Biochemist: The target is an AlpA family phage regulatory protein from Burkholderiales, with this sequence: MSVVKNKGLRPAQAAEKLGIGLSTLWARAKHEADFPRPVKLGSRTTVFLESELDAWLSKRAAQSRGTVTA

The binder is a nanobody, which starts as: QVQLVESGGGLVQPGGSLRLSCAASGFTFSKYTLTWVRQAPGKGPEWIADIRGDRIDYRDDSTKGRFTISRDNAKNTLYLQMTSLKPEDTALYYCTAASAPDDPTGPVYYYRGPGTQVTVSS

Co-folded model of the target and the binder:
Amino acid sequence: MSVVKNKGLRPAQAAEKLGIGLSTLWARAKHEADFPRPVKLGSRTTVFLESELDAWLSKRAAQSRGTVTA
Amino acid sequence: QVQLVESGGGLVQPGGSLRLSCAASGFTFSKYTLTWVRQAPGKGPEWIADIRGDRIDYRDDSTKGRFTISRDNAKNTLYLQMTSLKPEDTALYYCTAASAPDDPTGPVYYYRGPGTQVTVSS
């Protein structure tokens, strides 16, 4: 069981973390099965879990390094 | 040790009723925004209702007519009473508890349960 609070990034912060635009963030969330899912925290609050964003970035970086070294 | 655990889901016929519970341990609900959210396979999360202090908000009038959010602070438990259930209500229902942030531009820290499945099938 987790004993720490989850850290959620608002959509603009999530997009900035990934180095993409806000519209691209939402397009990926809608169309890519492996992209982190948004989380609803209230009537006007949607976030992305920072740990899922980090995992997604790590997966993409590893794919890029594998392509480069081949 | 902090947990947030939903229960009360199951299989129900159209028109039926269910009461979902979201029990907290390791922290006190009273200072959090408490939210019910549902997610059907292949769809994005859908906010249903939240409660903050004495304020209650619902997604829309249709939801307010069928679903009632409430809490029992002595039991650290959030409830969602659902009536007149329809097949389109089929989803994983989960709760979140988010600190009331003062900074609207900063990160939001929250707890989330694993969810309880509600299936409405004829």

Where does it sit?

Structural biologist: Its CDR3 loop lies along the target's strand from Asn6 to Leu9, while CDR1, CDR2 and framework residues meet the target's Lys40 to Ser43. All the structures and binding outcomes we discuss are computed, not measured. Each variant is compared with the baseline, the best design so far.

Biochemist: After changing the binder's valine 108 to tryptophan and tyrosine 111 to aspartate, does it bind more or less avidly?

Structural biologist: Far less avidly, by prediction, so the start remains the baseline. In CDR3, Val108 rests against the target's Arg10, Leu41 and Val47, and Tyr111 against its Lys5. The variant has no reliable pose. Crowding at 108 or lost packing at 111 could be responsible.

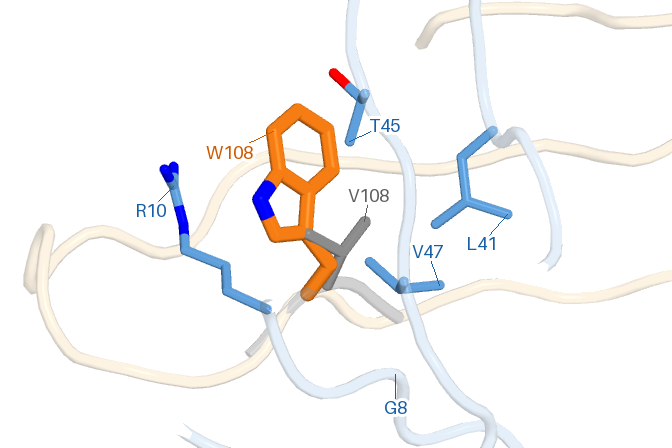
Valine 108 (gray) to tryptophan (orange), with target Gly8, Arg10, Leu41 and Val47 in blue. Throughout, dashed lines are the polar contacts of just the one model drawn; the text follows the consensus of the predictions, so the two can differ.

Biochemist: Do threonine 33 to leucine and alanine 100 to glutamate sacrifice binding strength?

Structural biologist: No, predicted strength improves, and both enter the baseline. In CDR1, Thr33 grazes target Leu41, whereas Leu33 also brushes Gly42 and Thr45. Position 100 in CDR3 has no steady contact before or after. Such light contacts explain little, and neither substitution can take sole credit.

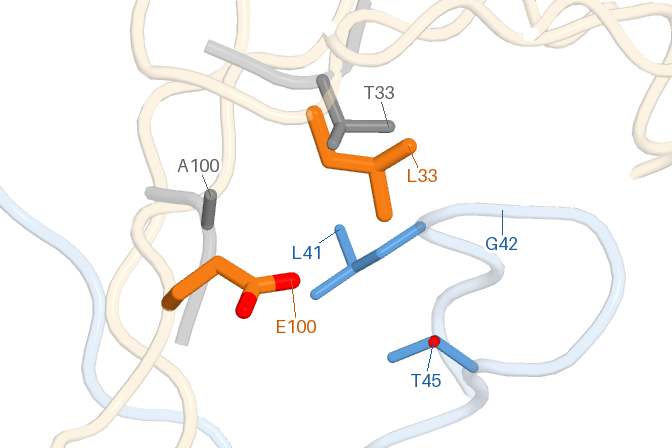
Threonine 33 to leucine and alanine 100 to glutamate, with target Leu41, Gly42 and Thr45.

Biochemist: How would you classify binding after tyrosine 109 to glutamate and tyrosine 111 to isoleucine?

Structural biologist: Greatly decreased in the prediction. In the baseline, Tyr109 lies against target Lys5 and Lys7, and Tyr111 against Val3, Val4 and Lys5. No dependable pose remains, perhaps because the rings provide broad surfaces for the lysines' hydrocarbon stems.

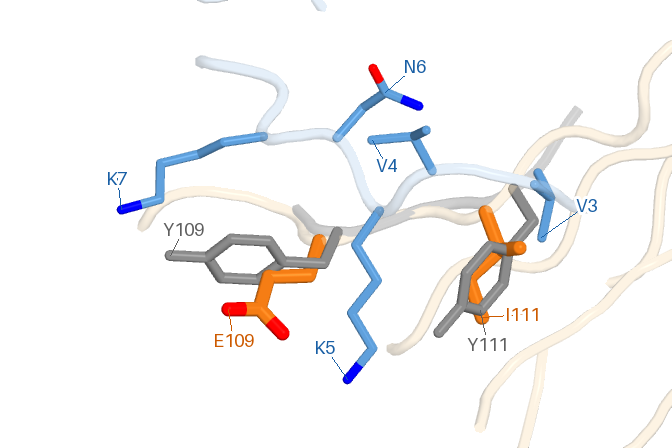
Tyrosine 109 to glutamate and tyrosine 111 to isoleucine, with target Val3 through Lys7.

Biochemist: Is binding more or less avid with tyrosine 110 to asparagine?

Structural biologist: Much less avid, as modelled. Tyr110 hydrogen-bonds through its backbone to target Asn6 and nestles against Val39, Leu41 and Leu49. The variant cannot be placed confidently. Small, polar asparagine probably fails to cover that hydrophobic patch.

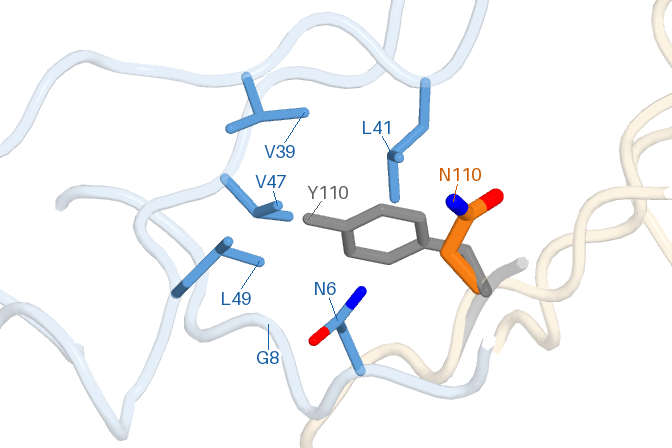
Tyrosine 110 to asparagine, with target Asn6, Val39, Leu41 and Leu49.

Biochemist: Do valine 108 to tyrosine and tyrosine 109 to serine sacrifice strength?

Structural biologist: Yes, predicted strength falls. Tyr108 keeps valine's contacts and adds target Thr45, while Ser109 trades packing against both lysines for a hydrogen bond to target Lys7. Contacts appear elsewhere, including a backbone bond from binder Arg112 to target Val4, but binder Tyr110 loses a hydrogen bond to target Asn6. The gains apparently do not cover the losses.

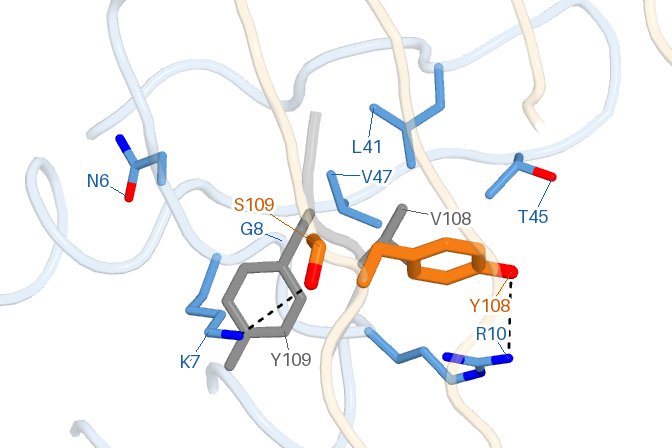
Valine 108 to tyrosine and tyrosine 109 to serine, with target Lys7, Arg10, Leu41 and Thr45.

Biochemist: Classify the effect of tyrosine 109 to leucine alone.

Structural biologist: Predicted binding is decreased. Leucine still touches target Lys5 and Lys7, so the partners are the same. A flat aromatic ring may simply fit them better than a branched chain.

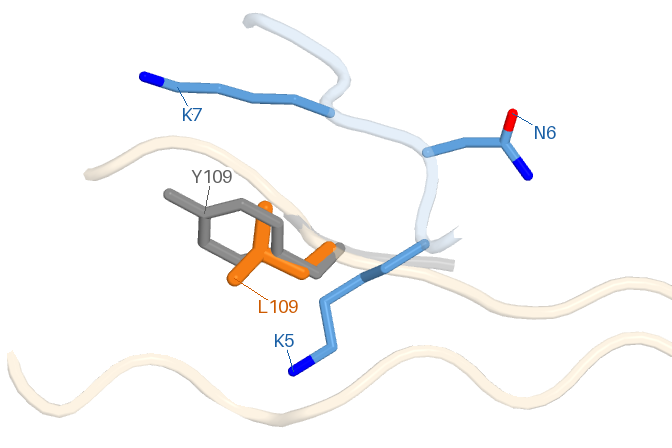
Tyrosine 109 to leucine, with target Lys5, Asn6 and Lys7.

Biochemist: After aspartate 54 to threonine, is binding more or less avid?

Structural biologist: Apparently neither; predicted binding is about the same, and the baseline keeps aspartate. Neither residue at this CDR2 position makes lasting contact with the target.

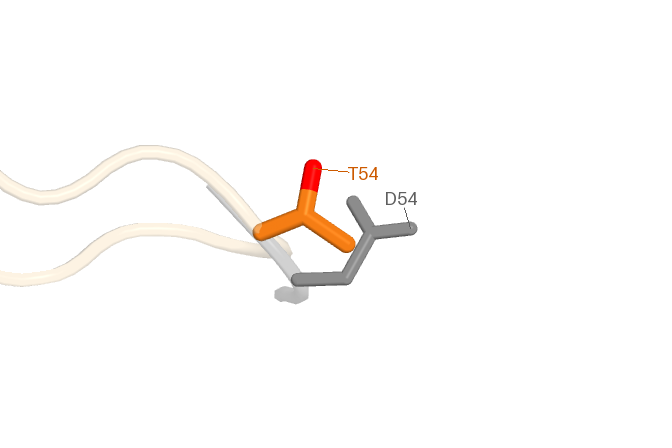
Aspartate 54 to threonine, with no target residue close enough to draw.

Biochemist: Do leucine 33 to serine and proline 107 to aspartate cost any strength?

Structural biologist: Yes, the computed loss is large. Leu33 touches the target only lightly, while Pro107 in CDR3 leans on target Lys7. The variant has no trustworthy pose. Losing proline's rigidity might loosen the loop, but the two effects cannot be separated.

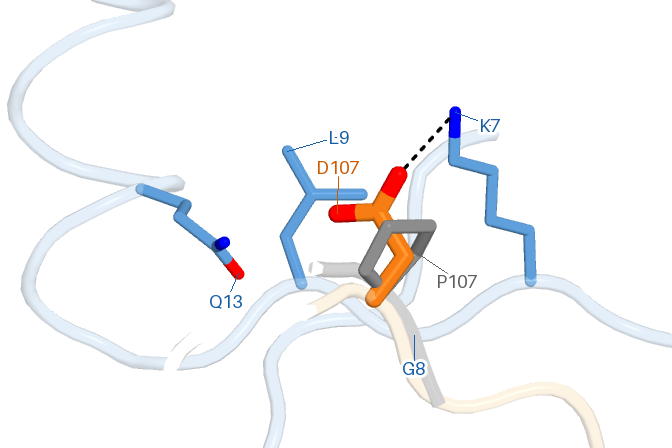
Proline 107 to aspartate, with target Lys7, Gly8, Leu9 and Gln13.

Biochemist: Is binding increased, decreased or unchanged by aspartate 57 to tyrosine?

Structural biologist: Essentially unchanged in the prediction, so aspartate stays. Asp57 in CDR2 skims target Ser43. Tyrosine makes fuller contact with that serine, to no evident benefit.

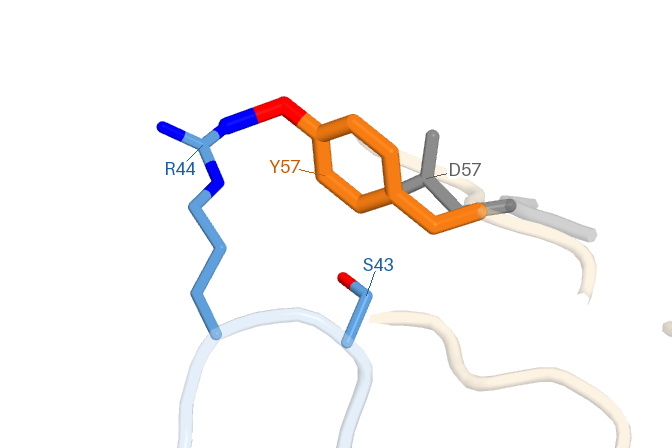
Aspartate 57 to tyrosine, with target Ser43 and Arg44.

Biochemist: With tyrosine 109 to phenylalanine and tyrosine 111 to aspartate, does it bind more or less avidly?

Structural biologist: Far less avidly, the model suggests. Phe109 keeps target Lys7 but loses Lys5, and Asp111 only grazes target Val4, Lys5 and Asn6, where tyrosine lies firmly along Val3 to Lys5. Reduced packing is the likely cause, and a negative charge near lysine does not appear to compensate.

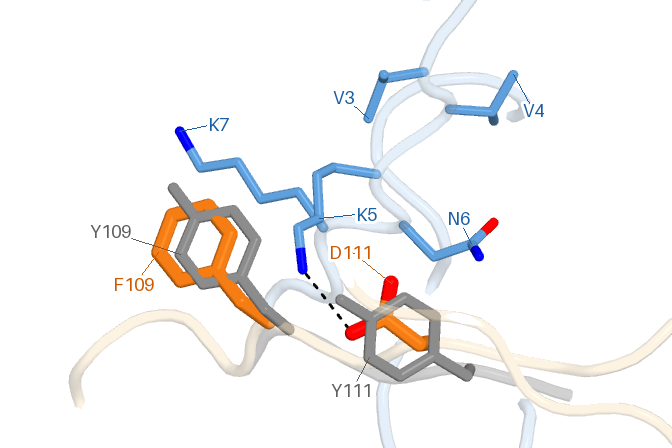
Tyrosine 109 to phenylalanine and tyrosine 111 to aspartate, with target Val3 through Lys7.

Biochemist: Does leucine 34 to methionine sacrifice strength?

Structural biologist: No, computed strength improves, and Met34 joins the baseline. Neither side chain at this CDR1 position steadily touches the target, so the contacts do not explain it. Flexible methionine might adjust the nanobody's internal packing.

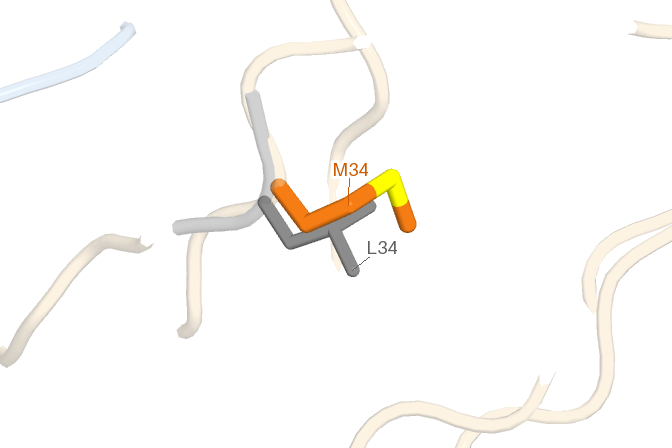
Leucine 34 to methionine, with no target residue near enough to show.

Biochemist: Classify valine 108 to threonine together with tyrosine 111 to aspartate.

Structural biologist: Predicted binding is sharply decreased. In this baseline, Val108 meets target Arg10, Thr45 and Val47, and Tyr111 covers Val3 to Lys5. No convincing pose survives. Threonine keeps valine's shape but adds polarity, and aspartate removes a ring, so either could spoil the packing.

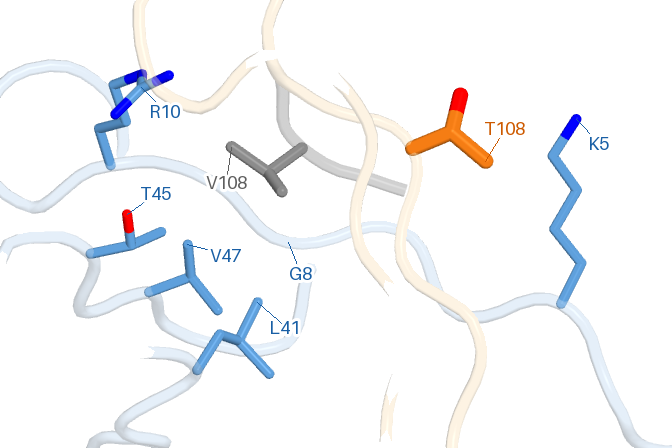
Valine 108 to threonine, laid onto the earlier design's pose, with target Arg10, Thr45 and Val47.

Biochemist: Does aspartate 50 to threonine make binding more or less avid?

Structural biologist: Much less avid, by prediction. Asp50 in CDR2 sits against target Gly42 and hydrogen-bonds to the backbone of Ser43. Threonine yields no reliable placement, plausibly because its branched, neutral side chain cannot reproduce that bond.

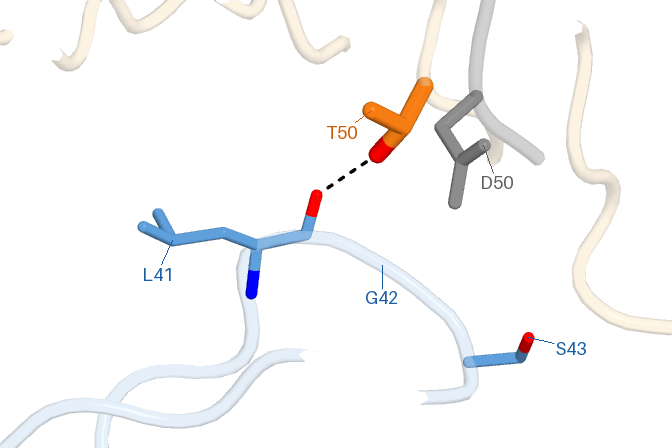
Aspartate 50 to threonine, with target Leu41, Gly42 and Ser43.

Biochemist: Is strength sacrificed with aspartate 57 to glutamate and tyrosine 109 to leucine?

Structural biologist: Yes, modelled strength drops steeply. Asp57 now hydrogen-bonds to target Ser43 in the baseline, and Tyr109 still spans the target lysines. The variant's pose is uncertain. Leu109 alone costs less, suggesting that the longer glutamate adds harm, though that comparison involves an earlier baseline.

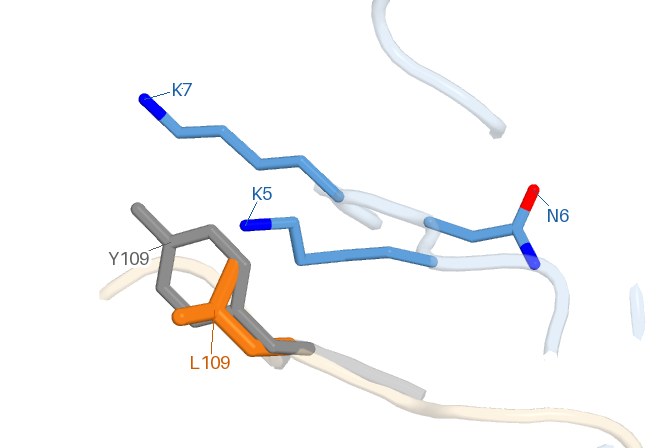
Tyrosine 109 to leucine, with target Lys5, Asn6 and Lys7.

Biochemist: How do you classify tyrosine 109 to arginine?

Structural biologist: Expected binding is greatly decreased. The ring against target Lys5 and Lys7 gives way to a positive side chain, and no clear pose emerges. Lost ring packing probably matters, with charge repulsion a possible extra penalty.

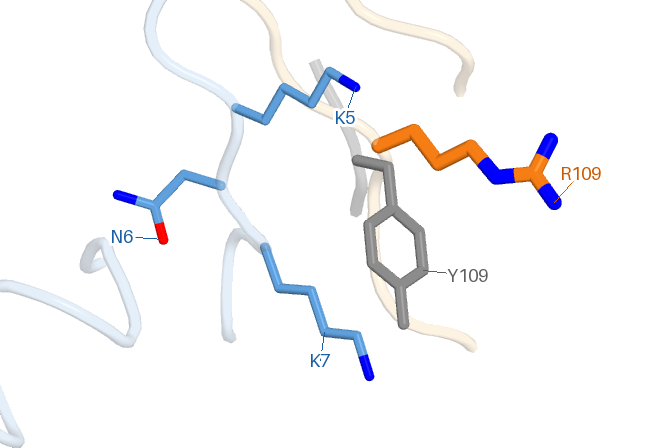
Tyrosine 109 to arginine, with target Lys5, Asn6 and Lys7.

Biochemist: After proline 101 to glycine, does it bind more or less avidly?

Structural biologist: More avidly, according to the prediction, so Gly101 enters the baseline. Pro101 in CDR3 just brushes target Arg10. Glycine has no steady contact, but the binder's neighbouring Glu100 gains a backbone hydrogen bond to Arg10. Added flexibility may let the loop settle there.

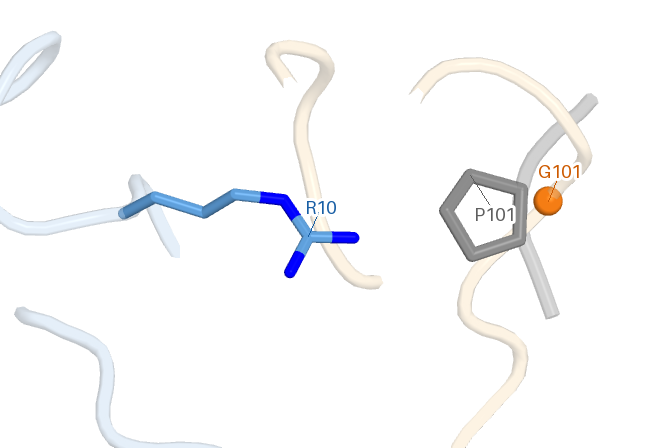
Proline 101 to glycine, with target Arg10.

Biochemist: Do tyrosine 109 to asparagine and tyrosine 111 to phenylalanine sacrifice strength?

Structural biologist: Yes, a large loss is predicted. The tyrosines cover target Val3 to Lys5 and Lys7, and the variant has no dependable pose. Phenylalanine retains a ring, which makes Asn109 the likelier cause, though it is not isolated.

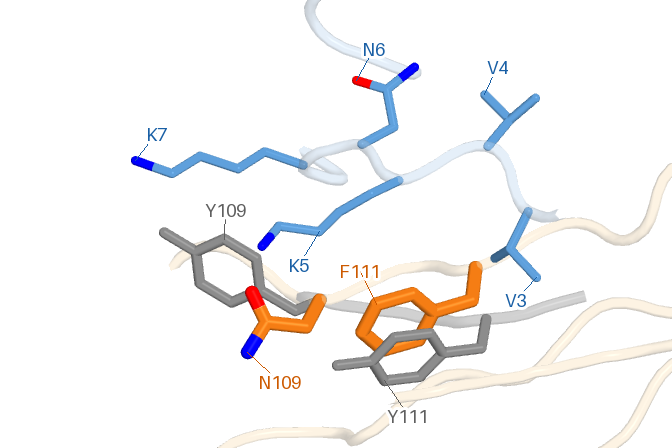
Tyrosine 109 to asparagine and tyrosine 111 to phenylalanine, with target Val3 through Lys7.

Biochemist: Classify the effect of tyrosine 109 to aspartate.

Structural biologist: Computed binding is greatly decreased. Without the ring against target Lys5 and Lys7, the binder again cannot be placed reliably. Since both charges fare badly here, these lysines seem to call for a packing surface more than a countercharge.

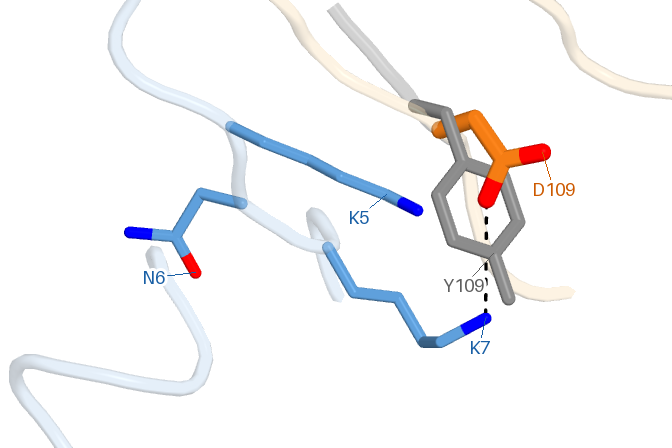
Tyrosine 109 to aspartate, with target Lys5, Asn6 and Lys7.

Biochemist: Which design is best overall?

Structural biologist: The one combining threonine 33 to leucine, leucine 34 to methionine, alanine 100 to glutamate and proline 101 to glycine. Its predicted binding is far better than the start's, and its interface is confidently modelled.

Its sequence is: QVQLVESGGGLVQPGGSLRLSCAASGFTFSKYLMTWVRQAPGKGPEWIADIRGDRIDYRDDSTKGRFTISRDNAKNTLYLQMTSLKPEDTALYYCTAASEGDDPTGPVYYYRGPGTQVTVSS

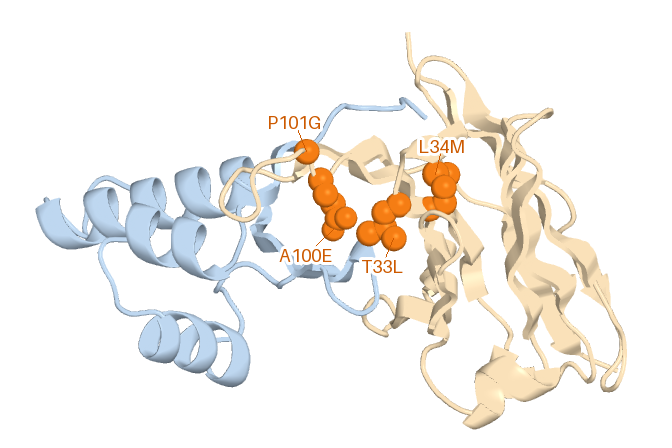
The whole final complex, with the target pale blue, the binder pale orange and side chains that differ from the start as orange spheres.

Biochemist: So what does this target want from a binder?

Structural biologist: The predictions favor a CDR3 that pairs backbones with the target's strand, binder Val108 with target Gly8 and binder Tyr110 with target Asn6. They favor tyrosine at 110 over the hydrophobic patch and tyrosine at 109 against the lysines. Rigid Pro107, compact, nonpolar Val108 and aromatic Tyr111 also look worth keeping, though that evidence comes from paired substitutions.

At the target's Lys40 to Ser43, they favor binder Asp50 as a short hydrogen-bond acceptor. The binder's Thr35 and Trp47 also contact this stretch, but no variant probes them.

Predicted gains lie around this core: methionine at 34, glycine at 101, and the pair of Leu33 and Glu100, the latter hydrogen-bonding to target Arg10 and Thr45 in the final design. The predictions argue against shrinking Tyr110 to a small polar residue, replacing Asp50 with threonine, or trading the CDR3 rings for charges just because lysines are nearby.